# A minibinder against S-adenosylmethionine decarboxylase proenzyme

The target is S-adenosylmethionine decarboxylase proenzyme from Bacteroidota.

Target sequence: MNELGLHILMEFNDCSLDILNDLESLEVAMNDAAAASKATIIKSVFHQFSPQGVTGVVVVAESHLAIHTWPEHGYAAVDFFTCNLKMDYKKAYDLLVERLNSKNHNFKSIKRGLIVSKSLENELSNS

Starting binder: GFDEDDIEEFVRAVEEAFDKAFEEYEEAKKNGGGENDLELRMALAEKIHDMIFDIFMAFRRRRR

All structures are computed, and each effect comes from comparing predicted interfaces, with nothing measured.

## The face of the target's sheet

Round 1. If F18L/H49N/R64Q is engineered into the starting binder, the target is predicted to find it a tighter partner. In helix 2, binder His49 lay against target His7, whereas Asn49 hydrogen-bonds to target Asp79. In helix 1, Leu18 keeps the old phenylalanine's contacts with target Val45 and Val57 but gives up His47 and Thr55. Binder position 64 has no steady partner either way. The new hydrogen bond is a plausible source of the gain, though it is not tested alone. This variant becomes the incumbent.

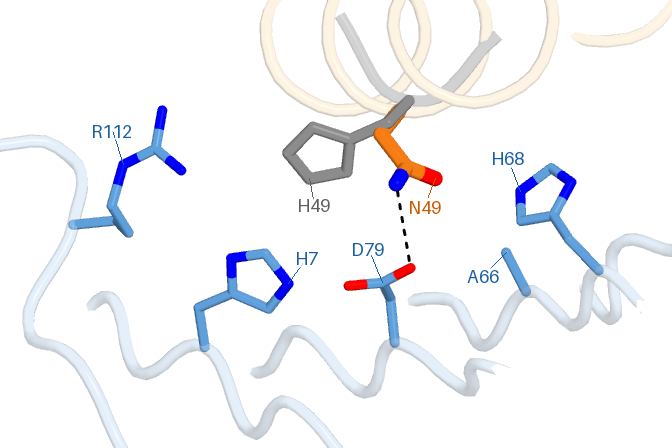
H49N near target His7, His68 and Asp79, with the old side chain gray, the new one orange and target residues blue. In every panel, a dashed line is a polar contact in that particular model; the text goes by what most predictions agree on, which may be fewer bonds.

Round 2. For G1N/I48N/I52T, the comparison with the incumbent comes out worse. Binder Ile52 packed against target Val57 and His64, but the smaller, polar Thr52 only grazes His64. Asn48 still meets target His68, and the binder's first residue stays free. The pose shifts, and binder Arg41 and Leu44 leave target Phe49. Stripping hydrophobic surface from helix 2 probably unsettles it, and the incumbent stays.

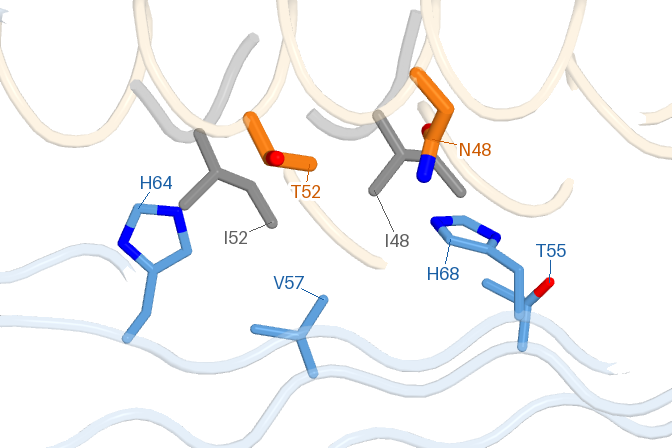
I52T and I48N beside target Thr55, Val57, His64 and His68.

Round 3. The F22L/R41Y/I52L change seems to hurt predicted binding and is dropped. Binder Leu22 still meets target His47 and Phe49, and Leu52 still meets target Val57 and His64. Tyr41 preserves the arginine's contacts with target Phe49, Trp70 and the Thr69 backbone, adding hydrogen bonds to Thr55 and the Val54 backbone. The contacts do not explain the decline.

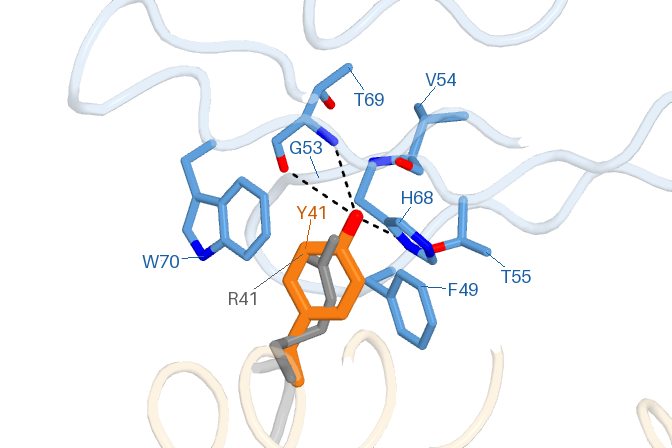
R41Y among target Phe49, Val54, Thr55, Thr69 and Trp70.

Round 4. The F22V/N49E variant looks like neither a better nor a worse binder than the incumbent in the prediction. Binder Val22 reaches target His47 and Phe49 just as the phenylalanine did. Glu49 trades the hydrogen bond to target Asp79 for one to His68, while bringing its negative charge close to Asp79. The new bond and the repulsion may offset each other. Neither mutation is kept from this round.

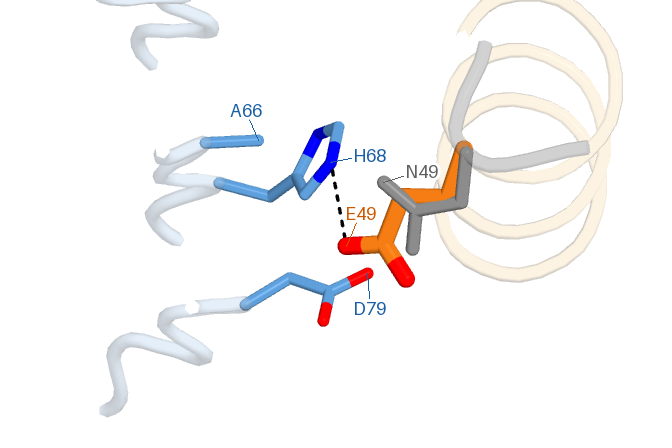
N49E with target Ala66, His68 and Asp79.

Round 5. Seemingly, the L18N/F53W variant's predicted affinity is far lower than the incumbent's, and it is discarded. No reliable pose emerges, so only the old contacts are known: binder Leu18 on target Val45 and Val57, and binder Phe53 on target Phe81. An amide may suit the valine patch poorly, or tryptophan may be too bulky beside Phe81.

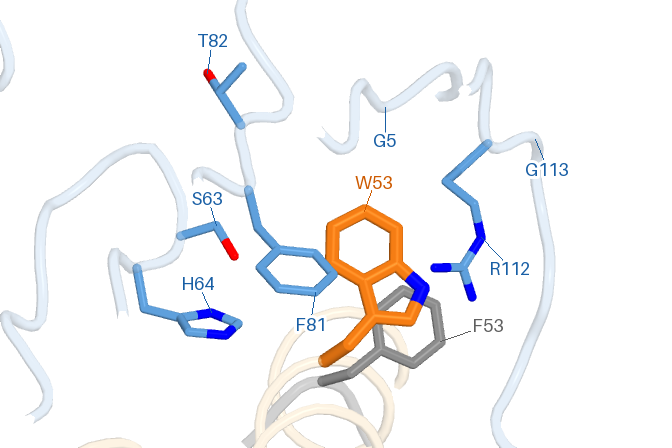
F53W in the neighborhood of target His64, Phe81 and Arg112.

## The two ends of the interface

Round 6. F10Q/F22V/F56Q is probably a far better binder, by prediction, and takes over as the incumbent. Binder Gln10 rests on target Val59 as the phenylalanine did, and Val22 retains target His47 and Phe49. Where binder Phe56 lay against target Glu62, Ser63 and Cys83, Gln56 lies against His64. Binder Ile7 moves from target Ile42 to Ile41 and Ala61. Since F22V was part of a neutral pair in round 4, the glutamines are the likelier cause, perhaps because slim polar side chains suit the edge of the target's Ala61–Glu62 turn better than rings do.

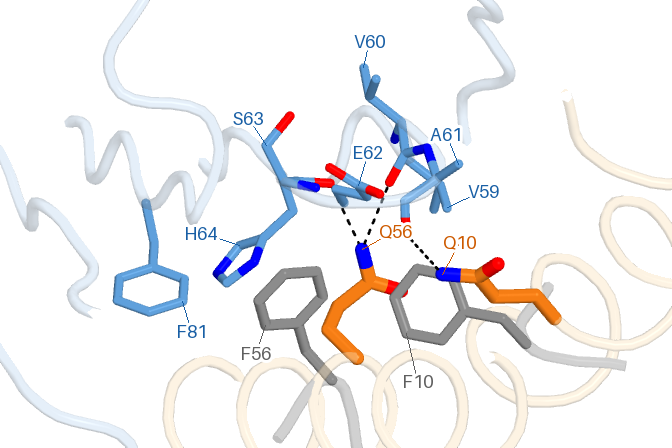
F56Q and F10Q around target Val59, Ala61, Glu62, Ser63 and His64.

Round 7. With L38S/L44A built in, the target is expected to find the binder a tighter partner. Near the start of helix 2, binder Leu38 packed on target Trp70; Ser38 instead makes a backbone hydrogen bond with Trp70 and also bonds to target His73. Ala44 gives up the leucine's contact with target Phe49. Meanwhile binder Arg41 gains a salt bridge to target Glu72, Ile48 reaches target Thr55, and Ile7 returns to target Ile42. Smaller side chains may let the helix settle into these polar pairings. Both mutations join the incumbent.

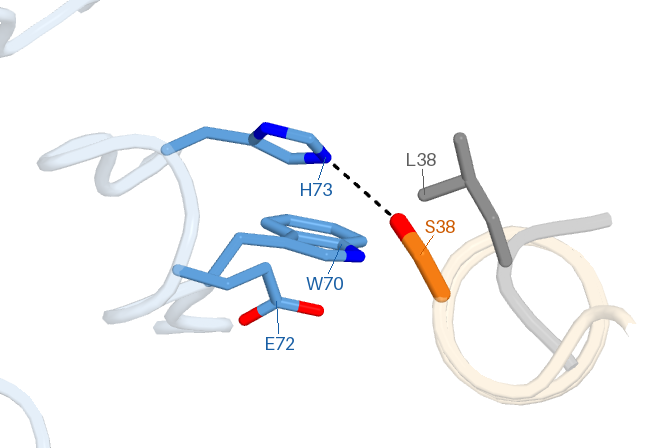
L38S next to target Trp70, Glu72 and His73.

Round 8. Set against the incumbent, F2W/I7N is computed to be about equivalent and is not adopted. Binder Trp2 loses the phenylalanine's contact with target Ala61, while Asn7 takes the isoleucine's place on target Ile42. Binder Gln10 loses a hydrogen bond to the target's Ala61 backbone, and Ile48 leaves target Thr55, although other contacts form. The binder's amino terminus appears forgiving.

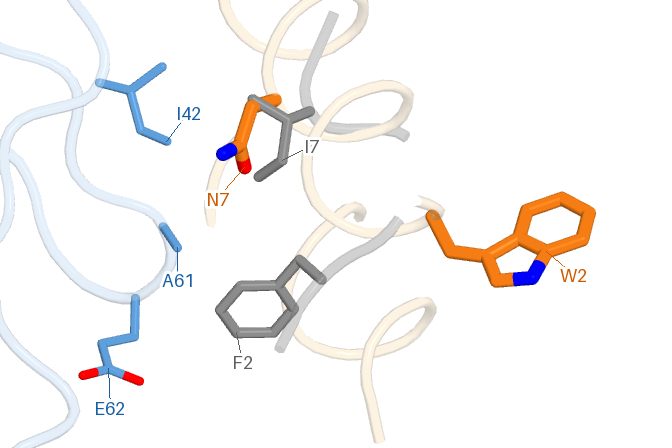
I7N and F2W near target Ile42, Ala61 and Glu62.

## Helix 2 over target Val57 and His64

Round 9. The F2W/I52L change appears to hurt predicted binding, so the incumbent stands. Binder Trp2 again lacks a steady partner, and Leu52 touches target Val57 and His64 as isoleucine did. The Gln10 and Ile48 losses of round 8 recur, and binder Gln56 now also loses a hydrogen bond to the target's Val60 backbone. F2W was tolerated before, so suspicion falls on leucine, whose different branching may alter how the helix sits.

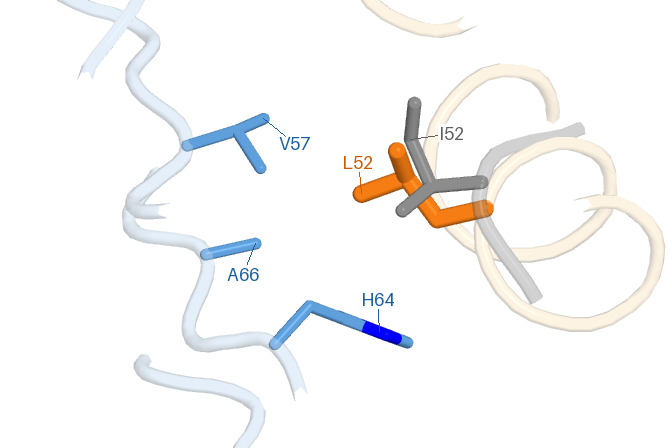
I52L against target Val57, His64 and Ala66.

Round 10. The I52L/R63N variant looks like a worse binder than the incumbent in the model and is set aside. Binder Arg63 hydrogen-bonded to the target's Ala61 backbone, which the shorter Asn63 does not reach. Leu52 keeps its target neighbors, but the same losses at binder Gln10, Ile48 and Gln56 return. Every variant carrying I52L has declined, suggesting that shape matters here as well as hydrophobicity.

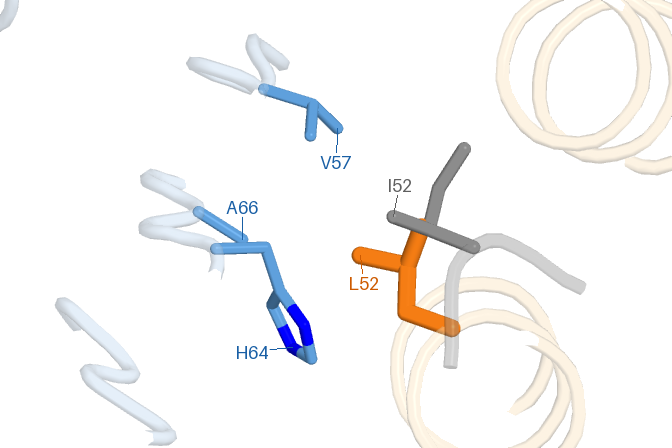
I52L with target Val57, His64 and Ala66 around it.

## The rim of the site

Round 11. For I7A/S38E/Q64L, predicted affinity is seemingly lower than the incumbent's, and none of the mutations is kept. Binder Ala7 still touches target Ile42, and Leu64 packs on target Glu3, which glutamine only brushed. Glu38 retains the bond to target His73 but loses the one with Trp70 and places an acid near target Glu72. Binder Arg41 also loses its bond to the target's Thr69 backbone. Charge repulsion is a reasonable suspect.

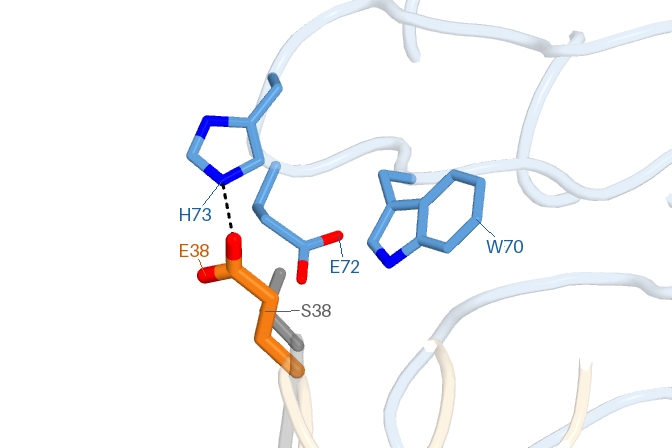
S38E beside target Trp70, Glu72 and His73.

Round 12. I7L/R63Y is probably a worse binder, going by the prediction, and the incumbent remains. Binder Leu7 preserves the contact with target Ile42. Tyr63 merely skims target Ala61, without arginine's backbone hydrogen bond, and binder Gln10 and Gln56 lose their bonds to target Ala61 and Val60. The decline may reflect this thinning of polar contacts around the turn.

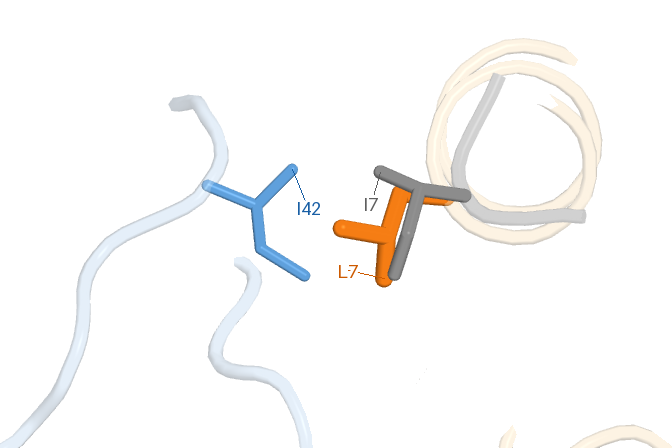
I7L against target Ile42.

Round 13. If I7N/K47R is introduced, the target should find the binder an essentially unchanged partner, according to the model. Binder Asn7 again sits on target Ile42, and neither lysine nor arginine at binder position 47 engages the target steadily. Together with round 8, this suggests that position 7 need not be hydrophobic. The incumbent is retained.

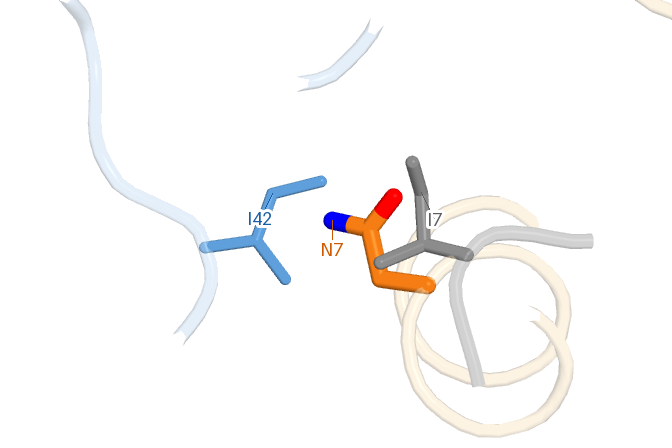
I7N against target Ile42.

Round 14. The comparison of R41K/R60K with the incumbent comes out about even, and the pair is not carried forward. Binder Lys41 keeps arginine's contact with target Phe49, its bond to the Gln52 backbone and its salt bridge to Glu72; it loses the Thr69 bond but adds packing on Trp70. Binder Lys60 stays on target Cys83 without the salt bridge to Glu3. A long, positive side chain seems sufficient at both positions.

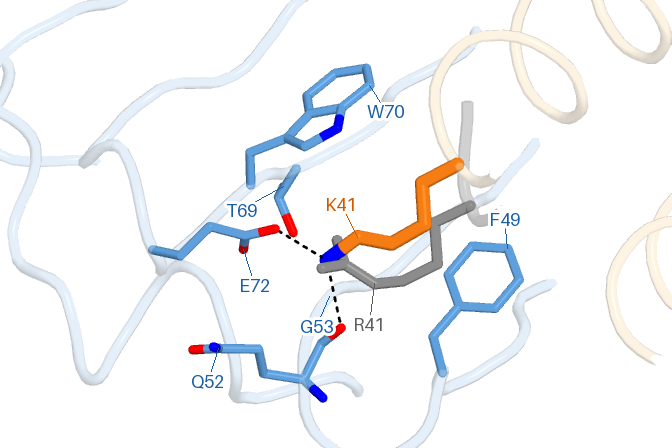
R41K among target Phe49, Gln52, Thr69, Trp70 and Glu72.

## Side chains facing the target's strands

Round 15. The I48L/N49H/Q64H change seems to hurt in the prediction and is rejected. Binder Ile48 packed on target Thr55 and His68, which Leu48 touches only lightly. Binder Asn49 hydrogen-bonded to target His68 and Asp79, whereas His49 just brushes His7 and Asp79. The binder's His64 has no steady partner, and its Gln56 loses the bond to target Val60. The result mirrors round 1, supporting a preference for asparagine over histidine at position 49.

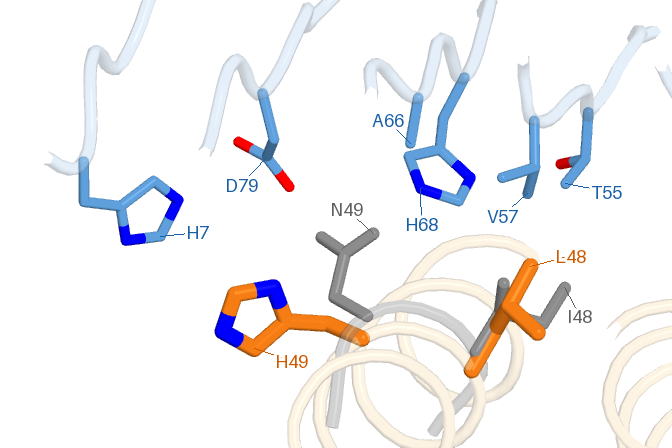
I48L and N49H facing target His7, Thr55, Val57, His68 and Asp79.

Round 16. The Q10F/F53I/R63W variant is modelled as a worse binder than the incumbent, which stays. Binder Phe10 keeps target Val59 but cannot offer glutamine's hydrogen bond to the Ala61 backbone. Trp63 also gives up a bond to that backbone and rests on target Glu62. Ile53 retains target Phe81 but loses Arg112, whose charged group can pair well with an aromatic ring. Binder Gln56 switches hydrogen-bond partners. Any of these changes could contribute.

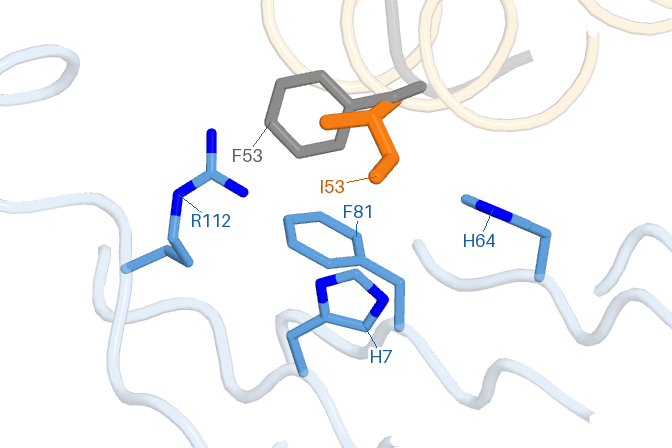
F53I near target His7, His64, Phe81 and Arg112.

Round 17. The affinity computed for R41W/A45G/F53W is seemingly far below the incumbent's, and the variant, which has no dependable pose, is dropped. Tryptophan cannot replace binder Arg41's salt bridge to target Glu72. Glycine removes the methyl group that binder Ala45 set against target His68 and Trp70, and tends to destabilize helices. F53W, replacing the ring on target Phe81 and Arg112, also appeared in round 5, though never alone.

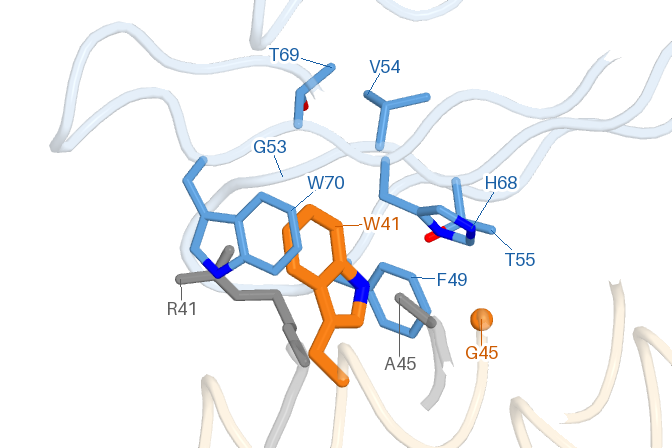
R41W and A45G near target Phe49, Thr55, His68, Thr69 and Trp70.

Round 18. E15V/N49A/Q64M is predicted to be a far worse binder and is not kept. Binder Val15 loses glutamate's salt bridge to target Lys43 and hardly reaches Val45. Ala49 forfeits the hydrogen bonds to target His68 and Asp79, and Met64 finds no steady partner. Binder Gln56 again loses its bond to target Val60. Removing polar anchors from both helices plausibly explains the large drop.

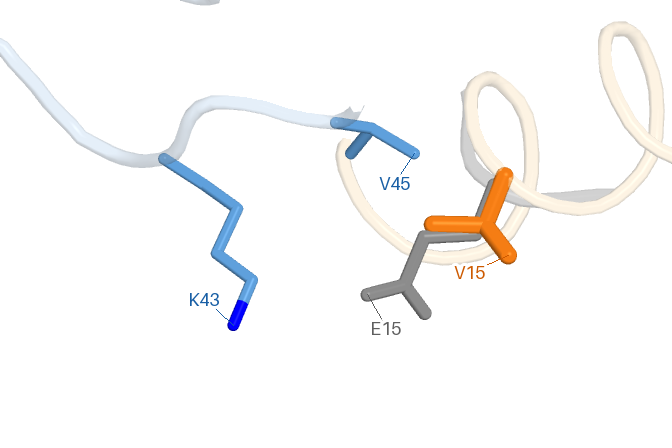
E15V beside target Lys43 and Val45.

## What the target wants

The best design is the incumbent from round 7, which carries F10Q/F18L/F22V/L38S/L44A/H49N/F56Q/R64Q and is predicted to bind far better than the start.

Final binder: GFDEDDIEEQVRAVEEALDKAVEEYEEAKKNGGGENDSELRMAAAEKINDMIFDIQMAFRRRRQ

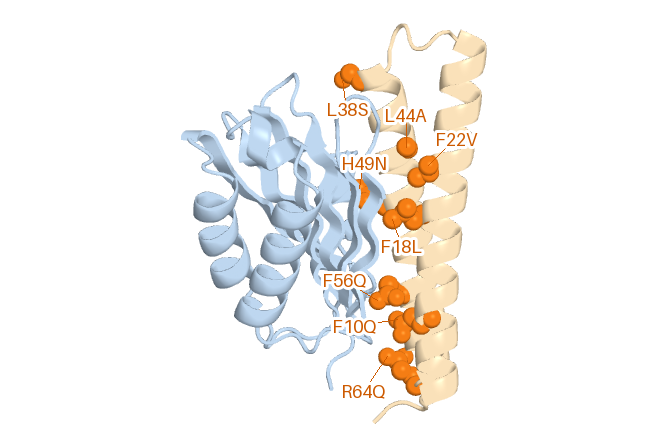
The final complex, with the target pale blue, the binder pale orange and side chains that differ from the start as orange spheres.

The predictions favor a compact hydrophobic center, though every round changed several residues and individual roles remain inferences. Binder Leu18 and Val22 cover target Val45, His47 and Phe49. Isoleucine at binder positions 48 and 52 fits over target Thr55, His68, Val57 and His64. Binder Ala45 lies against target His68 and Trp70, and Phe53 against target Phe81 and Arg112.

Around this center, they favor matched polar groups. Binder Glu15 pairs with target Lys43, Asn49 with target His68 and Asp79, and Ser38 with target Trp70 and His73. Arginine or lysine at binder position 41 serves target Glu72. Binder Gln10, Gln56 and Arg63 bond to the target's backbone between Val60 and Ser63. Binder positions 2, 7 and 47 appear to allow some latitude.

The predictions disfavor variants with leucine or threonine at binder position 52, tryptophan at 53, an aromatic ring at 10, 41, 56 or 63, an acid at 38, or the polar anchors at 15 and 49 removed.